# Exploring a minibinder's interface with a phasin domain

The starting design was a 63-residue minibinder with three helices, set against a phasin domain-containing protein.

Target sequence: MTTETNTVFDTVKDAFAPVTDAFKNLPTMEVPESAREFVKKTASTAKERAAEALAGSEKVTSAIETAVFDGVTEAGKISRNFQQALYQDTEAFFDGIDRLASAKSISEAVQIQGELARARGEALVARAKSTSEYVSKLVTEGAKVAQENLAKAYNKTA

Starting design: NDDDDNEELFYSLILRDIYSFFRGVTGLFGLSDKVTRSLFISFIRDIANDVGNDKVLKLALSI

A model of the two together, with the target as the first chain:
Amino acid sequence: MTTETNTVFDTVKDAFAPVTDAFKNLPTMEVPESAREFVKKTASTAKERAAEALAGSEKVTSAIETAVFDGVTEAGKISRNFQQALYQDTEAFFDGIDRLASAKSISEAVQIQGELARARGEALVARAKSTSEYVSKLVTEGAKVAQENLAKAYNKTA
Amino acid sequence: NDDDDNEELFYSLILRDIYSFFRGVTGLFGLSDKVTRSLFISFIRDIANDVGNDKVLKLALSI
Repeated sequence: MTTETNTVFDTVKDAFAPVTDAFKNLPTMEVPESAREFVKKTASTAKERAAEALAGSEKVTSAIETAVFDGVTEAGKISRNFQQALYQDTEAFFDGIDRLASAKSISEAVQIQGELARARGEALVARAKSTSEYVSKLVTEGAKVAQENLAKAYNKTA
Repeated sequence: NDDDDNEELFYSLILRDIYSFFRGVTGLFGLSDKVTRSLFISFIRDIANDVGNDKVLKLALSI
């Protein structure tokens, strides 16, 4: 029988080995300066790119509303709120990564990890609900436009 | 070597958190794990190159 992979082993190796080793070094945990530099650049870059993505998504939403719906739509409002919330979630996550890099103890680092995991789970659930609402509104508004166009075509041929 | 182990431990902790964040976000858009990994590696590579930190890129590739 081959031992190519052990799912438990891979999970432990990939998911928790670095955290487990941190527990073994509790009293001496220190964050190297190169790691702080990496984290600060990561956080600033992520926030900058998220802001650019937010601006780009507004341009796309506005263009669709102008070209297809001739005005602001409920689906567009939901999409805008989703994109703003996703940006805020990204900012909060990378603020948490900055806090983790500044942790003074393993207890603080574990607490920050728990807070990040909880906040990310809550944000994911909220974003999934917003996506469902967006799809529902888009289908409803698209169906209305299609029905109106069909009615116009029927009257024109009548 | 204990100092090297601490540094790798810390990078791995941070990188896994960021990768998990990427998976959460791309999951909302129905993107595959392959796309998620590509975006994550591209993001980390940009930053690792900018700050001159090859170690963090090597660790990211191992995730």

The binder's first helix lay along a largely hydrophobic surface, from the target's Val31 and Ala35 past Phe93 and Phe94 to Leu124. Its second helix faced the target's Phe38, Lys41 and Arg49. All structures and binding changes here came from computer prediction, not from experiments.

## 1. S12L + I18M + L28P

The binder's Ser12 had no stable contact, Ile18 rested on the target's Phe93 and Phe94, and Leu28 met its Leu124, Arg127 and Ala128. Grafting these substitutions onto the starting design loosened its predicted grip.

Met18 added the target's Thr42, Pro28 touched only Ala128 and Thr131, and the binder shifted. Proline may have strained the helix, though its effect was not isolated.

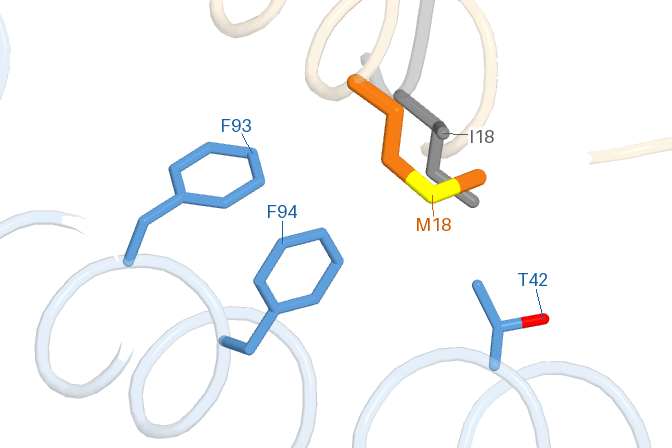
I18M beside target Thr42, Phe93 and Phe94, with the old side chain gray, the new one orange and target residues blue. Only one of the repeated predictions is pictured each time, with dashes for its possible hydrogen bonds; some don't hold up in repeat predictions, and the text doesn't count them.

## 2. D17H + D46Q

The binder's Asp17 touched the target's Ile97 and hydrogen-bonded to Gln113, while Asp46 formed a salt bridge with its Arg49. The pair was expected to weaken binding sharply.

No reliable pose emerged. Losing either carboxylate could have cost a polar anchor.

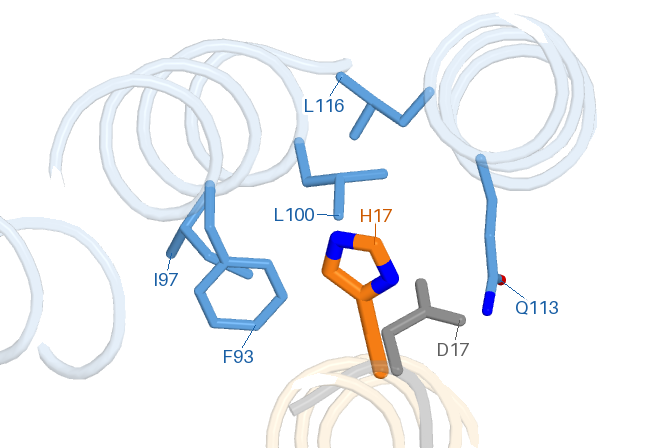
D17H near target Ile97, Leu100 and Gln113.

## 3. F10H + L28I + V51F

The binder's Phe10 nestled among the target's Val31, Ala35, Val39 and Ala101. Leu28 lay against target Leu124, Arg127 and Ala128, and Val51 against Glu37 and Lys41. With the running best as the baseline, this variant greatly lowered predicted affinity.

Its placement was uncertain. Polar histidine may suit that greasy pocket poorly, but any of the substitutions could be responsible.

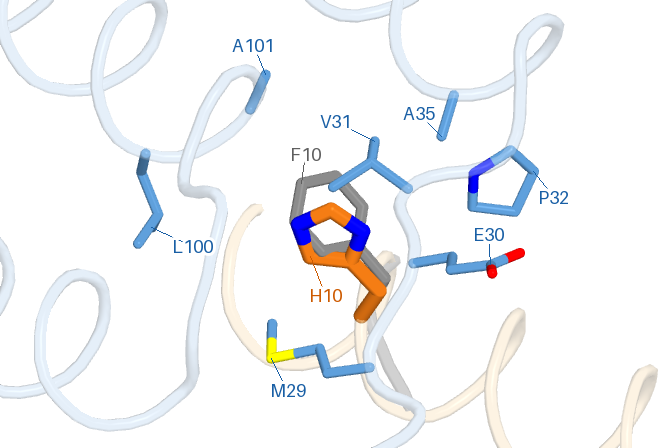
F10H, laid onto the earlier design's pose, near target Val31, Ala35 and Ala101.

## 4. L13A + I14E + S20D

The binder's Leu13 touched the target's Val19, Leu100 and Gln113, Ile14 touched Ile97 and Leu100, and Ser20 hydrogen-bonded to Arg120. Together, the substitutions left the modelled grip far looser.

The complex could not be placed with confidence. Shrinking one hydrophobic side chain and putting a charge beside it plausibly undermined the packing.

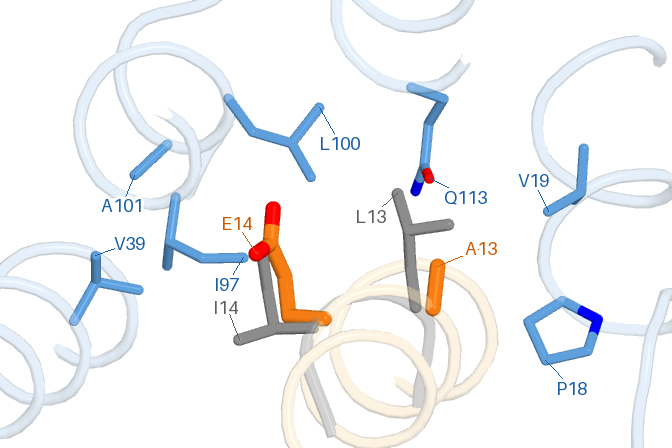
I14E and L13A, laid onto the earlier design's pose, near target Val19, Ile97 and Leu100.

## 5. L28E

The binder's Leu28 sat against the target's Leu124, Arg127 and Ala128. L28E was expected to weaken binding substantially.

Glu28 formed a salt bridge with Arg127 but gave up the hydrophobic packing, and the pose moved. The charge pair apparently could not replace leucine's fit.

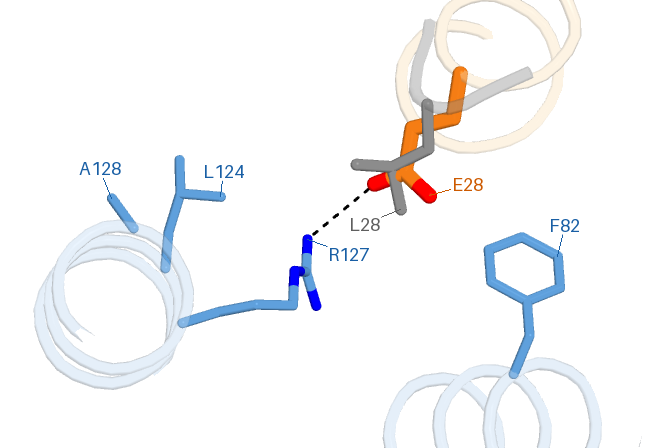
L28E among target Leu124, Arg127 and Ala128.

## 6. Y11A + G24A

The binder's Tyr11 hydrogen-bonded to the target's Ser34 and leaned on Ala35 and Phe38, while Gly24 grazed Leu124. Against the running best, predicted affinity fell steeply.

There was no dependable pose to inspect. Removing the ring may have left a gap, or the added methyl at position 24 may have crowded the target.

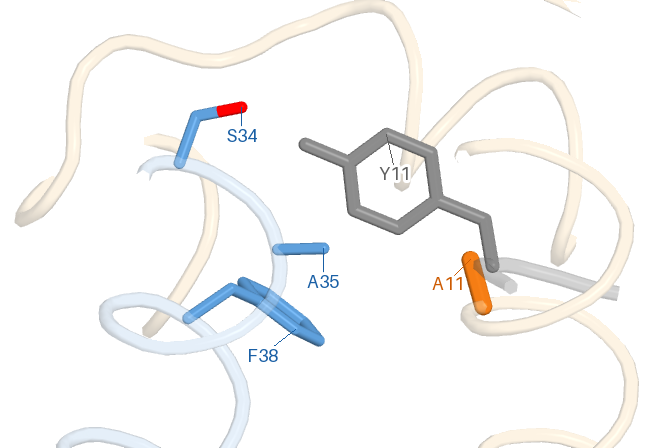
Y11A beside target Ser34, Ala35 and Phe38.

## 7. S12R

The binder's Ser12 had no lasting contact with the target. Grafting S12R onto the running best improved its predicted grip, and the substitution was carried forward.

Arg12 found no stable partner either, and binder Leu9 and Ile18 lost touch with target Ala22 and Phe93, respectively. These contacts do not explain the gain.

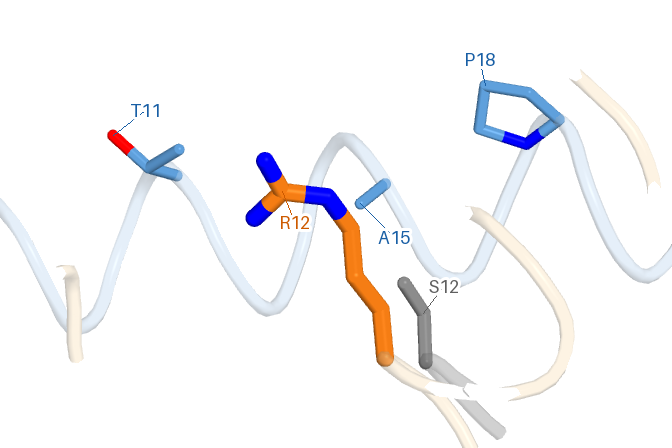
S12R near target Thr11, Ala15 and Pro18.

## 8. L13I + V25R

The binder's Leu13 now touched the target's Val19, Phe23 and Gln113, and Val25 rested on Leu86. The combination was expected to bind much more weakly.

No trustworthy pose resulted. A long, charged side chain beside Leu86 was a plausible cause, although this variant could not separate the substitutions.

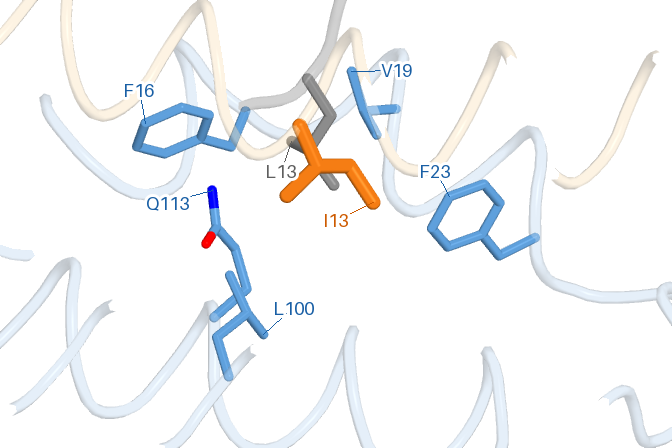
L13I near target Val19, Phe23 and Gln113.

## 9. L28W + S62I

The binder's Leu28 contacted the target's Leu124, Arg127 and Ala128, whereas Ser62 had no regular partner. Relative to the running best, computed affinity dropped a long way.

Trp28 retained only Arg127, and Ile62 remained unengaged. The indole was probably too bulky for the site, though it was not tested alone.

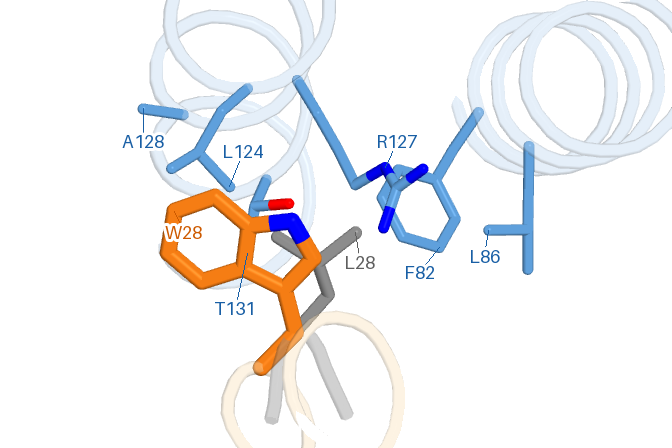
L28W near target Leu124, Arg127 and Ala128.

## 10. L28A + I63L

This variant changed the binder's Leu28, on the same target patch, and its terminal Ile63, which made no steady contact. Adding both to the running best greatly loosened its predicted grip.

Ala28 only brushed the target's Thr131, Leu63 found no partner, and the binder shifted. Alanine was likely too small to fill the space leucine had occupied.

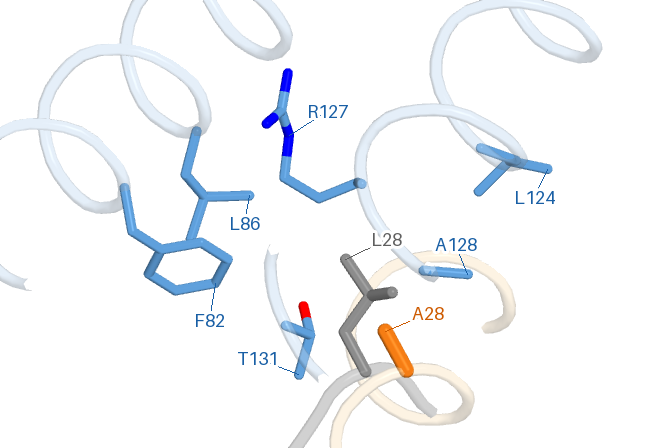
L28A near target Leu124, Ala128 and Thr131.

## 11. V25R

The binder's Val25 rested on the target's Leu86. V25R by itself was expected to weaken binding severely.

Arg25 kept that contact, formed a salt bridge with target Asp89 and hydrogen-bonded to Thr90, but it also approached the positive Arg120. Repulsion and extra bulk may have outweighed the new bonds. This substitution alone could account for variant 8's outcome.

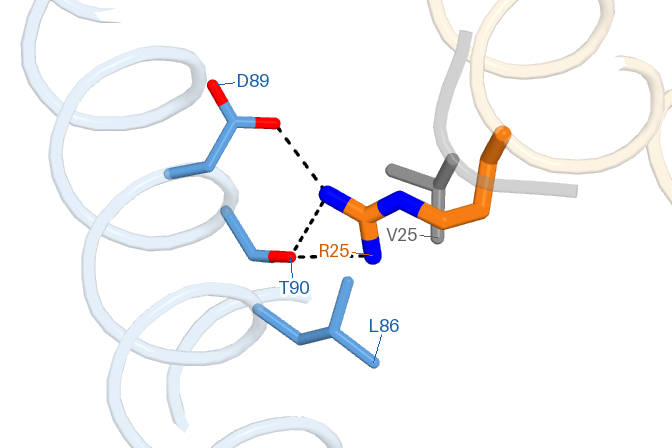
V25R beside target Leu86, Asp89 and Thr90.

## 12. V51Q

The binder's Val51 touched the target's Glu37 and Lys41. With the running best as the baseline, V51Q left predicted affinity about level and was not kept.

Gln51 stayed against Lys41 and hydrogen-bonded to the backbone of Glu37, while the binder's Asp50 lost its salt bridge to Lys41. The gain and loss may have cancelled.

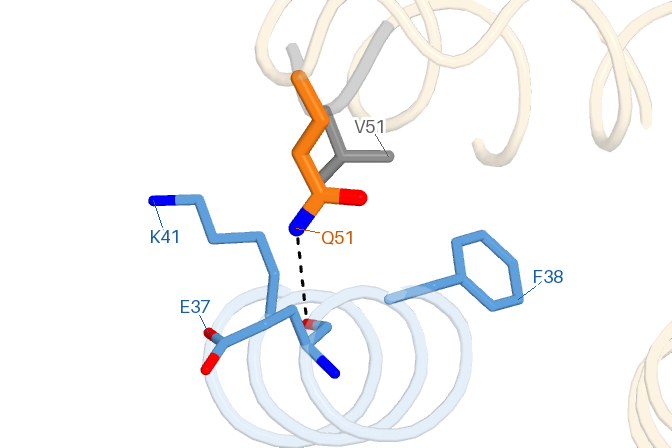
V51Q near target Glu37, Phe38 and Lys41.

## 13. L9I

The binder's Leu9 had no persistent target contact at this stage. Grafting L9I onto the running best left its modelled grip essentially unchanged, so leucine stayed.

Ile9 only skimmed the target's Pro27. A conservative swap at such a loosely engaged position probably had little to alter.

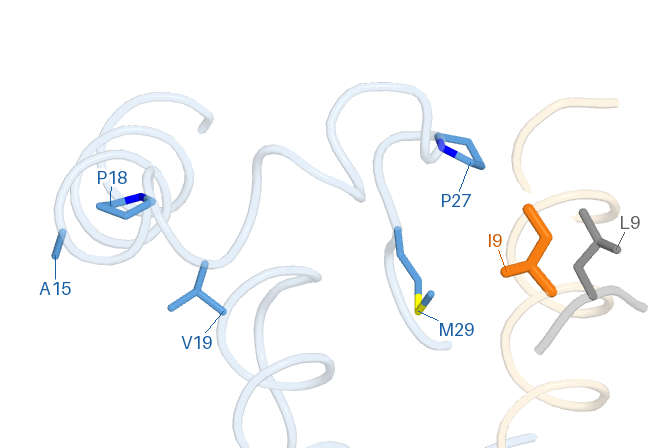
L9I near target Val19, Pro27 and Met29.

## 14. Y11L + L13I + I14V

The binder's Tyr11 hydrogen-bonded to the target's Ser34 and the Ala35 backbone, and lay against Ala35 and Phe38. Leu13 met target Val19, Phe23 and Gln113, and Ile14 met Val39, Ile97 and Leu100. The trio was expected to improve binding and became part of the running best.

Leu11 kept only Ala35, Ile13 only Gln113, and Val14 only Val39. However, the binder's Phe10 traded target Ala101 for Arg36 and Leu100, and its Asn6 hydrogen-bonded to the backbone of target Glu30. Trimming side chains may have let the helix settle better, though no single substitution can take the credit.

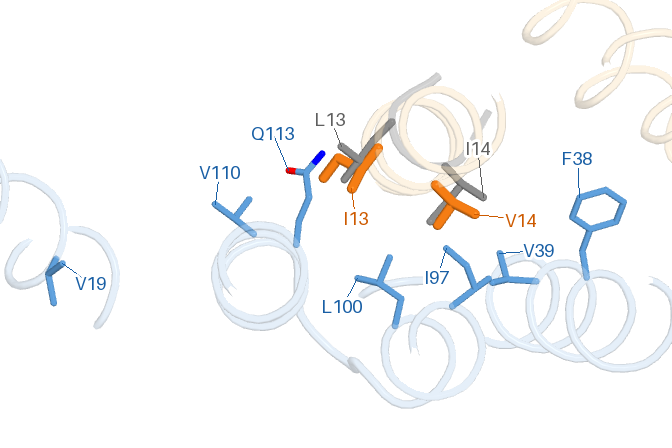
L13I and I14V near target Val39, Leu100 and Gln113.

## 15. L28R

The binder's Leu28 now touched the target's Arg127 and Ala128. Compared with the running best, L28R drastically lowered predicted affinity.

Arg28 formed a salt bridge with target Asp89, but lost leucine's packing and sat close to the like-charged Arg127. As with glutamate, a charge seemed a poor trade for a snug hydrophobic fit.

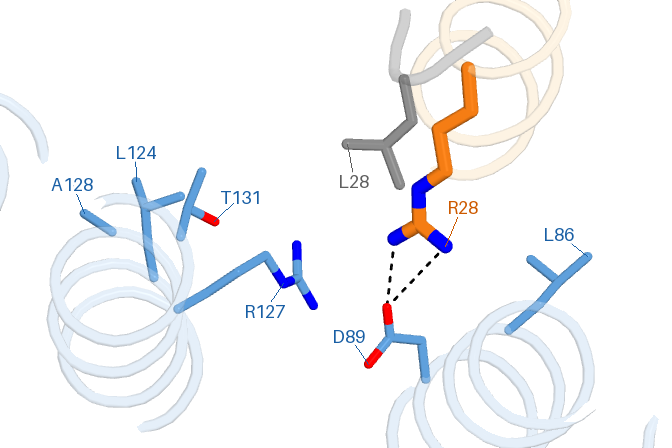
L28R near target Asp89, Arg127 and Ala128.

## 16. L11Y + I47E

The binder's Leu11 touched the target's Ala35, and Ile47 lay on Phe38, Thr42 and Thr45. Grafting both substitutions onto the running best tightened its predicted grip, and both were kept.

The restored Tyr11 covered target Ala35, Phe38 and Val39. Glu47 preserved isoleucine's contacts while adding a salt bridge to Lys41 and a hydrogen bond to Thr45. Gaining polar bonds without giving up packing probably helped, but the returning aromatic ring may have contributed too.

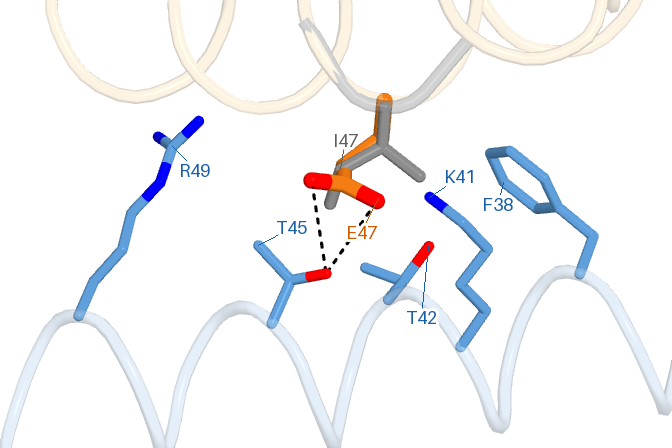
I47E among target Phe38, Lys41, Thr42 and Thr45.

## What this target wants

Variant 16 was the best overall, with a confidently modelled interface and far better predicted binding than the start. It carried S12R + L13I + I14V + I47E, with tyrosine back at position 11.

Final design: NDDDDNEELFYRIVLRDIYSFFRGVTGLFGLSDKVTRSLFISFIRDEANDVGNDKVLKLALSI

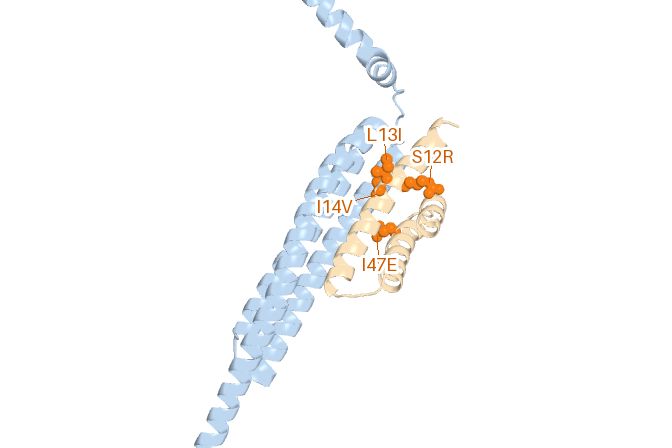
The whole final complex, with the target pale blue, the binder pale orange and side chains that differ from the start as orange spheres.

The predictions favor a hydrophobic face on the binder's first helix. Phe10 and Tyr11 covered the target's Ala35 and Val39, with compact, branched side chains at 13 and 14 alongside. Binder Ile18 and Phe21 lay on target Phe93 and Phe94, and Phe29 on Phe82 and Leu86, although these were not tested individually. Leucine looks best at position 28, against target Leu124, Arg127 and Ala128: every variant that replaced it fared worse.

They also favor acidic side chains facing the target's polar groups, with binder Asp17 at Gln113, Asp46 at Arg49, and Glu47 and Asp50 at Lys41. Arginine at binder position 12 helped for unclear reasons, while positions 9 and 51 tolerated isoleucine and glutamine, respectively.

The clearest things to avoid are charge at binder position 28 and arginine at 25, which formed salt bridges yet weakened predicted binding. Combined substitutions also caution, less firmly, against histidine at 10 or 17, alanine at 11 or 13, and glutamate at 14.